# An antibody against the loops and strands of RnfH

A phenylalanine in a surface loop, with a glycine beside it, marked this site on protein RnfH from Cereibacter sphaeroides. The binder was an antibody Fv. All structures and binding effects described here were computed, not measured.

Target sequence: MIVGVAYAKPTVQVWKHVDVPEGTSAREAIERSGLLAQFPEIDLEVNKVGIFGAICPLDRTLAEGDRVEIYRPIHPEAELLEKKR

Starting antibody: VH: EVQLVQSGAEVKKPGASVKVSCKASGYTITDYATHWVRQAPGQGLEWIGGIGLLFGTTKYRQKFQGRVTMTADTSTSTVYMELSSLRSEDTAVYYCARGLGSLYVSNGISSFGVWGQGTLVTVSS VL: DVQVTQSPSSLSASVGDRVTITCRSSQSLPEEYDLAQFSWYLHKPGKAPQLLIYEASKRASGVPDRFSGSGSGTDFTLTISSLQPEDFATYYCMQAYDGIWTFGQGTKVEIK

Folding the sequences together gives this model.
Amino acid sequence: MIVGVAYAKPTVQVWKHVDVPEGTSAREAIERSGLLAQFPEIDLEVNKVGIFGAICPLDRTLAEGDRVEIYRPIHPEAELLEKKR
Amino acid sequence: EVQLVQSGAEVKKPGASVKVSCKASGYTITDYATHWVRQAPGQGLEWIGGIGLLFGTTKYRQKFQGRVTMTADTSTSTVYMELSSLRSEDTAVYYCARGLGSLYVSNGISSFGVWGQGTLVTVSS
Amino acid sequence: DVQVTQSPSSLSASVGDRVTITCRSSQSLPEEYDLAQFSWYLHKPGKAPQLLIYEASKRASGVPDRFSGSGSGTDFTLTISSLQPEDFATYYCMQAYDGIWTFGQGTKVEIK
């Protein structure tokens, strides 16, 4: 099945498509995507993940066409100030 | 300051369509999800769907799938919701809402932090 | 799909009372993810809804400290420690799960 894995910050946005077996978890899809190597700042024990903006656990089984999104743990007010720069 | 300003009230016949606008100011609409929520008379709040322009994604509640389309015009900082094949039960106040957090962060991403003033849509014969 | 059941549907209270509103979700998630997916809103007739609590327990900017949220698993609570005249409104919880946002049915808080 084909699933997506996405990571974004104001300076860079990446969305990868990954062919994975049925029953693949969000964690497994992220690990197969190569994003952890591309972005060493990602730590799945710290960064939350979600599907379409709804936070989910890493062991969530994915369905065809799901996109796992990796989020940064920055407070909304601090993010607003960062973007005004 | 962050604001969402919606288009004015509409009166429609059954079977028609309505397109409600939501003009954003004080932020970049491509960085946040915009959601649409309605309240029919005497009823609670109901989520219709959302649009996230960062990756060009829309998501709709199943009951609206096929009748709702959400779009945006980044040049005017405006998000639109179009609801077709209107029925009398679609009479409601329609709100746009922005995520508290951006599409980049986990903090507040799943909550609605900024709301438009609402648009009354009346569907009557 | 997720169902979110809010109780009570209405209550009567006096200024100064402690008010407790609960929501129960049909979908349980690990504690840390449940907190991230619940929020509470205040809604008055003729006005836009207002975010009070996000991530189950965090107050939104400008929300007075008399509002607090708690909960885990399937059960979530909004508490108003000392009800004020401006707090008479309808309150909604909301859960985000699986890319879908679901509101509770609402709790109307009325003056006694």
């Amino acid at each position: 099945m084909i699933v997506g894995v996405a990571y974004a910050k104001p300076t860079v946005q990446v969305w990868k498509h990954v062919d994975v077996p049925e029953g693949t978890s969000a964690r497994e899809a992220i690990e197969r995507s190569g994003l952890l190597a591309q972005f060493p700042e990602i730590d799945l024990e710290v960064n939350k993940v979600g599907i379409f903006g709804a936070i989910c656990p890493l062991d969530r089984t994915l369905a065809e066409g799901d996109r796992v999104e990796i989020y940064r743990p920055i407070h909304p007010e601090a993010e607003l100030l960062e973007k005004k720069r | 300051e962050v604001q969402l300003v919606q288009s004015g009230a509409e009166v429609k016949k059954p079977g028609a369509s309505v397109k409600v606008s939501c003009k954003a100011s004080g932020y970049t609409i491509t960085d946040y999800a915009t959601h649409w929520v309605r309240q029919a008379p005497g009823q609670g709040l109901e989520w219709i769907g959302g649009i996230g322009l960062l990756f060009g994604t829309t998501k709709y509640r199943q009951k609206f799938q096929g009748r709702v389309t959400m779009t945006a015009d980044t040049s005017t900082s405006t998000v639109y919701m179009e609801l077709s094949s209107l029925r009398s039960e679609d009479t409601a106040v329609y709100y746009c809402a922005r995520g508290l957090g951006s599409l980049y962060v986990s903090n507040g991403i799943s909550s609605f932090g900024v709301w438009g003033q609402g648009t009354l849509v009346t569907v009557s014969s | 799909d997720v169902q979110v059941t809010q109780s009570p549907s209405s209550l009567s209270a006096s200024v100064g009372d402690r008010v407790t509103i609960t929501c129960r979700s049909s979908q349980s998630l690990p504690e840390e993810y449940d907190l991230a997916q619940f929020s509470w809103y205040l809604h008055k007739p003729g006005k836009a809804p207002q975010l009070l609590i996000y991530e189950a327990s965090k107050r939104a900017s400008g929300v007075p400290d008399r509002f607090s949220g708690s909960g885990s698993g399937t059960d979530f609570t909004l508490t108003i420690s000392s009800l004020q005249p401006e707090d008479f409104a309808t309150y909604y919880c909301m859960q985000a799960y699986d890319g879908i946002w679901t509101f509770g049915q609402g709790t109307k808080v009325e003056i006694k």

H: and L: mark the antibody's heavy and light chains, and target residues have no prefix. Numbering is sequential along each chain.

At the start, CDR-H2 lay against the target's strands and that phenylalanine, F52. CDR-H3 followed the loop from Y71 to I74, while the light chain covered the stretch from F52 to R60.

## CDR-H3 and its neighboring loops

We begin with H:G108I + L:D98W. The glycine had no stable contact, and the aspartate formed a salt bridge with R60. The result was a large predicted loss. The isoleucine reached I74, and the tryptophan lay against I51, C56, R60 and L62. That packing probably could not repay the loss of the charge pair, the glycine's flexibility, or both.

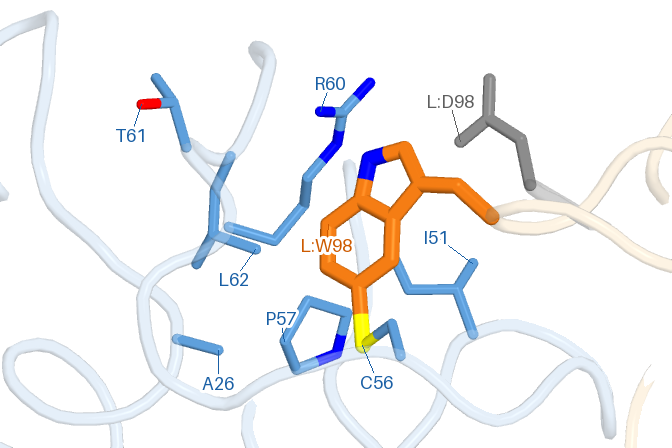
L:D98W near I51, C56, R60 and L62, with the old side chain gray, the new one orange and target residues blue. Only one of the repeated predictions is pictured each time, with dashes for its possible hydrogen bonds; the text counts only contacts that most of the models share.

In H:S110W + L:Q37L, both original residues had hydrogen-bonded to target backbone, at G53 and I55 respectively. The modelled interaction got weaker. Tryptophan kept the G53 bond and spread over K48, A54, I55 and Y71, while leucine only rested against I55. Losing the light-chain hydrogen bond may have hurt, as may the added bulk.

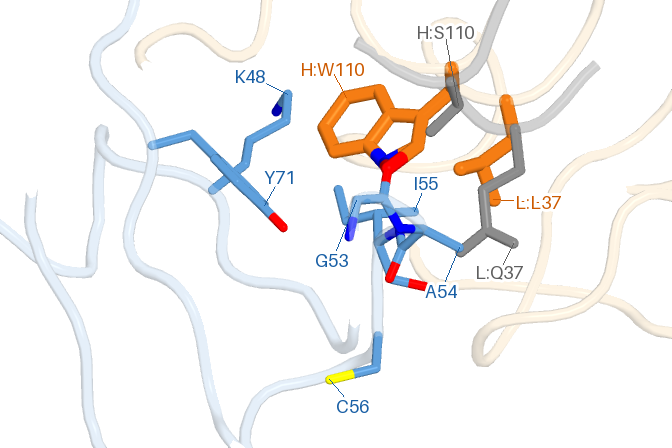
H:S110W + L:Q37L beside K48, G53, I55 and Y71.

H:F55T + H:Y104F altered two aromatics. H:F55 had touched A6, A8, W15 and R67; H:Y104 had touched A8, K9 and P10 and paired its backbone with that of R72. Predicted binding was essentially unchanged, so the starting design remained the baseline. Threonine retained only W15, while the new phenylalanine met A6, A8 and E69 and kept the backbone bond. New light-chain contacts with K48 and R60 may have compensated.

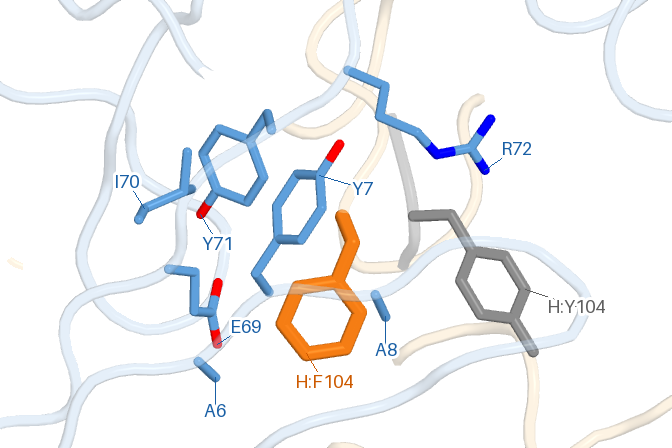
H:Y104F among A6, A8, E69 and R72.

Next came H:V105Y + L:Q37N. The valine had sat against R72, I74 and E79, and the glutamine had bonded to the I55 backbone. The calculation favored this variant, which became the baseline. Tyrosine hydrogen-bonded to R72 and packed against it and I74. The shorter amide kept its I55 bond and added packing there. Either could have helped, and the whole antibody also shifted on the target.

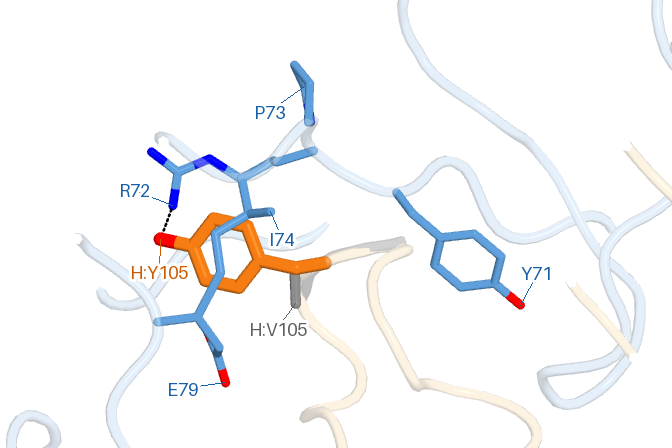
H:V105Y next to R72, I74 and E79.

## CDR-H1 and the rim of the site

In H:D31N + H:R98I + H:N107T, the aspartate by now had no lasting partner, the arginine grazed L81, and the asparagine touched I74. The calculation showed no real preference, and the baseline stayed. H:N31 remained free, isoleucine packed against L81, and threonine hydrogen-bonded to H75. These peripheral contacts apparently offered little net benefit.

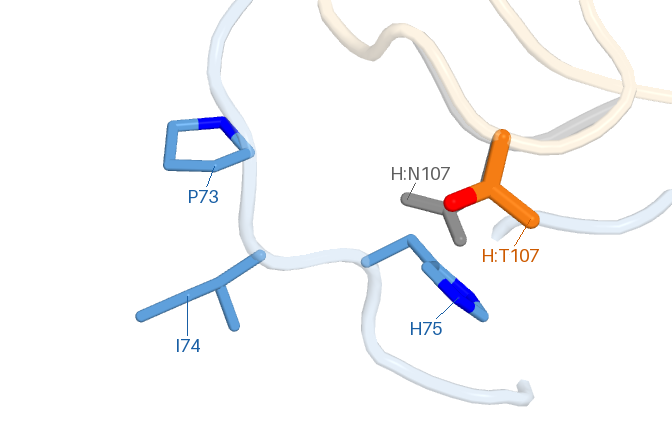
H:N107T beside P73, I74 and H75.

H:D31W + H:Y32D + H:G50L replaced two residues without stable contacts and a glycine that brushed F52. Together they were predicted to impair binding severely. Tryptophan found Q13, aspartate found no partner, and leucine still only brushed F52. The antibody moved, and H:H35 lost F52, suggesting that the substitutions disturbed how the loops were seated.

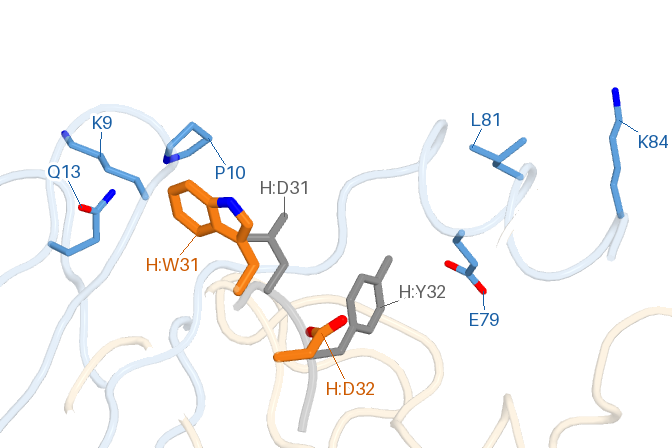
H:D31W + H:Y32D with Q13, E79, L81 and K84.

Now consider H:T57L + H:Y104I + L:Y33W. The threonine had touched F52, the heavy-chain tyrosine A8 through P10, and the light-chain tyrosine I55 through P57. This variant was disfavored by the calculation. Yet all those contacts survived, leucine added R67, and tryptophan bonded to the C56 backbone. The local contacts did not explain the result, although packing on F52, A8 and E69 was lost elsewhere.

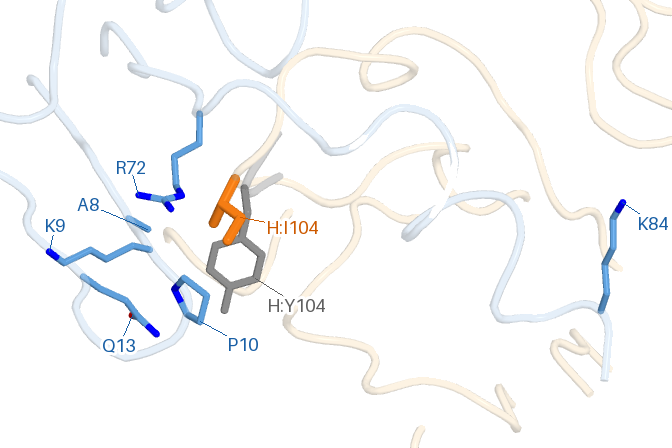
H:Y104I near A8, K9, P10 and R72.

H:T30I + H:N107S changed a threonine with no regular partner and the asparagine against I74. A slight predicted gain made this the baseline. Isoleucine made no stable contact either, and serine still touched I74, so the contacts offered no explanation.

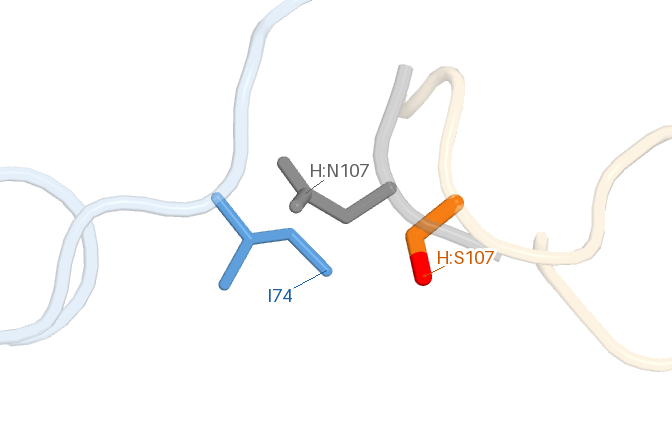
H:N107S beside I74.

With H:Y105V + L:Y33D, two tyrosines went: one had engaged R72 and I74, the other I55 through P57. The modelled interaction held about level, and neither substitution was kept. Valine packed against R72, I74 and E79, while aspartate retained I55 and formed a salt bridge with K48. That charge pair may have offset whatever the rings had supplied.

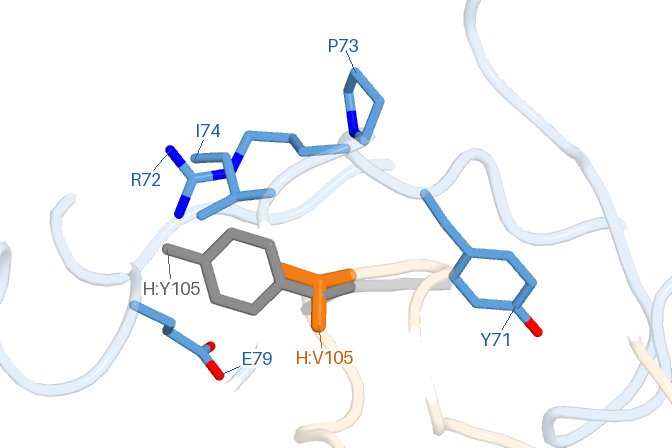
H:Y105V with R72, I74 and E79.

## The heavy chain around F52 and Y71

In H:G56V + H:I109R + L:N37V, the glycine's backbone had bonded to R67, the isoleucine had covered G53, I55 and Y71, and the asparagine had bonded to the I55 backbone. The modelled interaction got much weaker. Neither valine retained its predecessor's hydrogen bond. Arginine kept I55 and Y71 and bonded to the G53 backbone, but brought a charge onto a largely nonpolar patch. Any of these changes could have contributed.

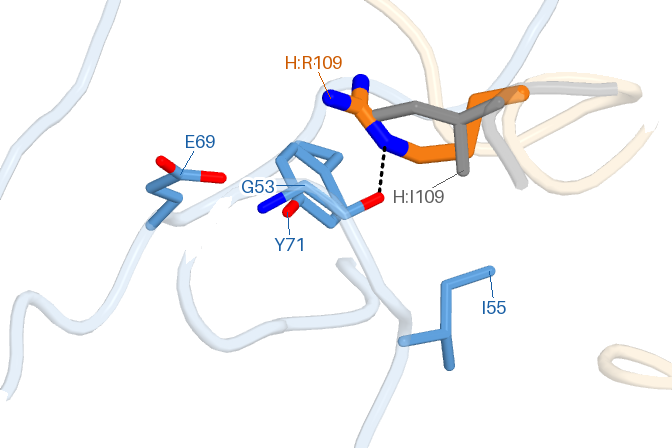
H:I109R among G53, I55, E69 and Y71.

H:S102T + H:S111A exchanged two CDR-H3 serines that lacked persistent target contacts. There was no clear predicted gain or loss, and the baseline stood. Neither replacement engaged the target, which probably explained the tolerance.

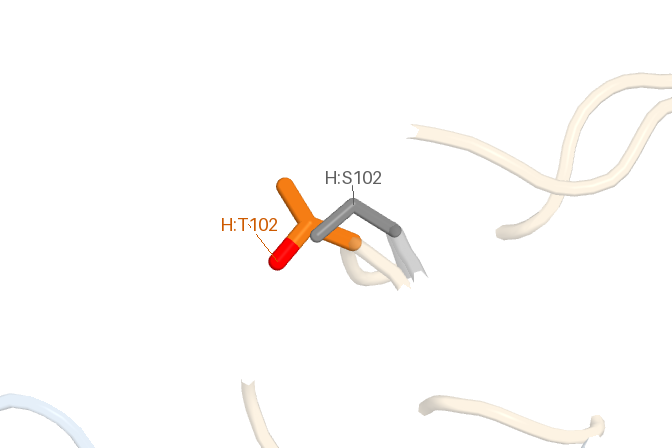
H:S102T, with no target residue near enough to be drawn.

Then came H:A33L + H:G52Q + H:I109L. The alanine had touched F52, the glycine had barely reached it, and the isoleucine had lain on G53, I55 and Y71. The combination was predicted to strengthen binding and became the baseline. H:L33 and H:Q52 both packed against F52, and the glutamine also hydrogen-bonded to R67 and E69. H:L109 kept G53 and Y71. An amide can both accept and donate hydrogen bonds, so it plausibly suited that oppositely charged pair, though its effect was not isolated.

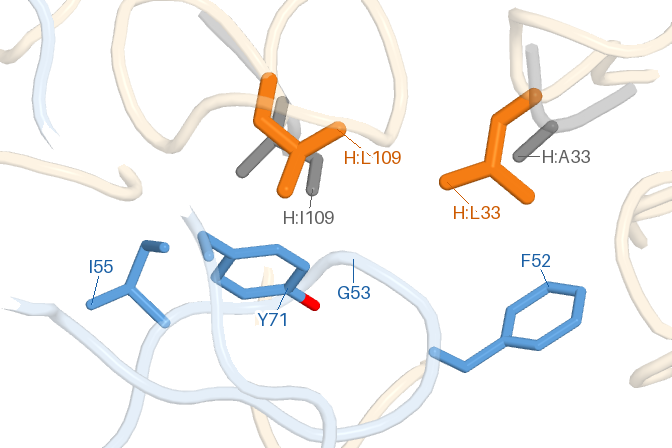
H:I109L + H:A33L around F52, G53, I55 and Y71.

## Along the R72 loop

In H:Y105V + H:S107N, the tyrosine had bonded to R72 and leaned on I74, while the serine now only skimmed I74 and E79. Predicted binding hardly moved, leaving the baseline in place. Valine made only glancing contacts, but asparagine packed against I74 and bonded to its backbone, perhaps trading one hydrogen bond for another.

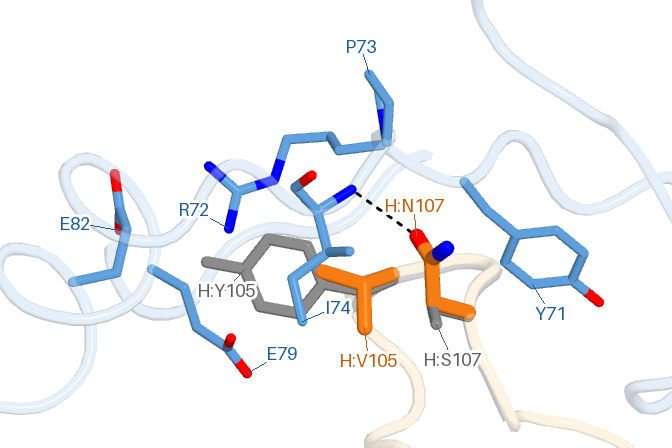
H:Y105V + H:S107N alongside Y71, R72, P73 and I74.

H:L33A + H:Q52L + H:Y105V replaced the leucine on F52, the glutamine linking F52, R67 and E69, and the tyrosine on R72 and I74. A predicted loss followed. Alanine lost F52 and valine barely reached its loop. The new leucine kept F52 but could not hydrogen-bond to R67 or E69. Since the same valine had been tolerated in other combinations, the changes around F52 were the likelier cause.

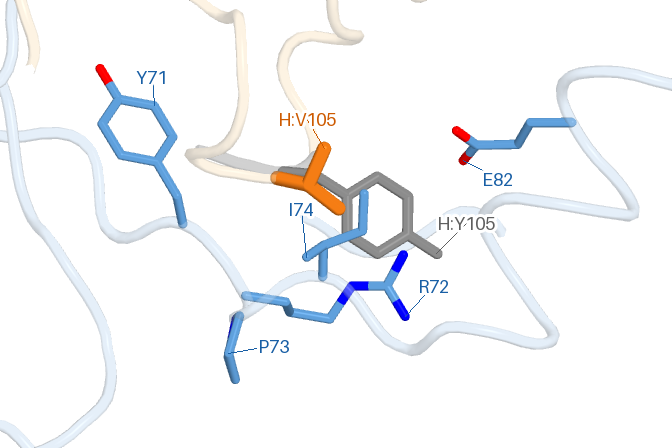
H:Y105V near Y71, R72, P73 and I74.

H:Y105L + H:S106D changed that tyrosine again, along with a serine that touched K48 and Y71 and paired with the R72 backbone. The calculation was about neutral, and the variant was not carried forward. Leucine packed against R72, I74 and E82. Aspartate touched K48, R72 and P73, kept the backbone pairing, and bonded to the I74 backbone. The preserved main-chain bond may have made these side chains easier to exchange.

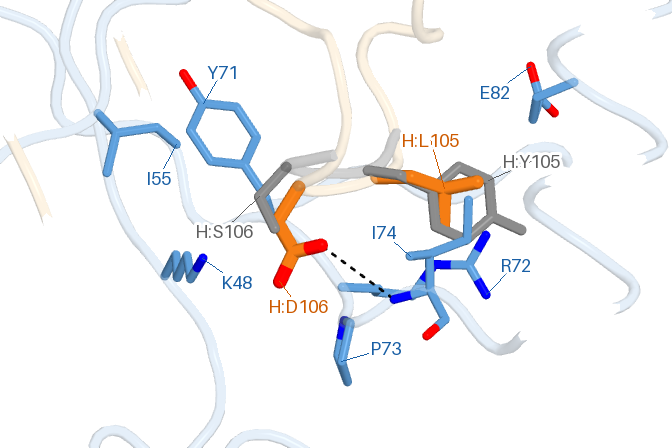
H:S106D + H:Y105L with K48, R72, I74 and E82.

## The whole interface

The best design carried H:T30I + H:A33L + H:G52Q + H:V105Y + H:N107S + H:I109L + L:Q37N. It showed a large predicted gain over the start, and its interface was modelled with confidence.

Final antibody: VH: EVQLVQSGAEVKKPGASVKVSCKASGYTIIDYLTHWVRQAPGQGLEWIGGIQLLFGTTKYRQKFQGRVTMTADTSTSTVYMELSSLRSEDTAVYYCARGLGSLYYSSGLSSFGVWGQGTLVTVSS VL: DVQVTQSPSSLSASVGDRVTITCRSSQSLPEEYDLANFSWYLHKPGKAPQLLIYEASKRASGVPDRFSGSGSGTDFTLTISSLQPEDFATYYCMQAYDGIWTFGQGTKVEIK

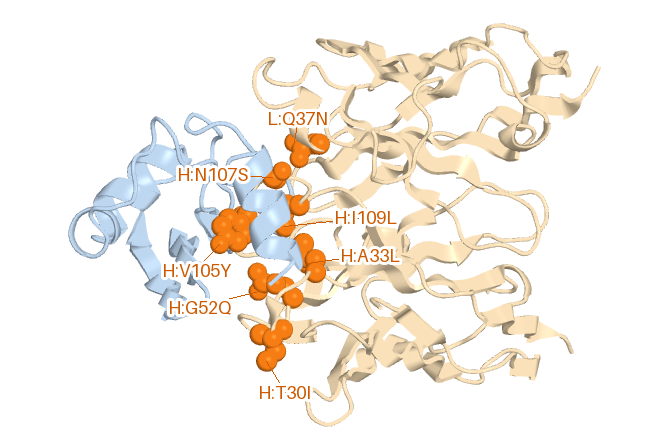
The final complex, with the target pale blue, the antibody pale orange and side chains that differ from the start as orange spheres.

So what did this target want? Substitutions always came in groups, so each positional preference is an inference. Around F52, the predictions favored nonpolar packing from H:L33, with the amide of H:Q52 reaching R67 and E69. They favored an aliphatic residue such as H:L109 over G53 and Y71, an amide such as L:N37 at the I55 backbone, and the acidic L:D98 opposite R60.

The aromatics H:F55 and H:Y104 covered the strands, and L:W101 lay on F52 and G53, although H:F55 proved replaceable in one combination. H:Y104 and H:S106 held R72 backbone to backbone, and the position between them accepted tyrosine, valine or leucine in suitable company.

The predictions disfavored combinations that replaced those amides or that acid with hydrophobic groups, put arginine on the Y71 patch, or placed branched side chains at H:G50, H:G56 or H:G108. Extra packing did not rescue variants that gave up well-placed polar contacts.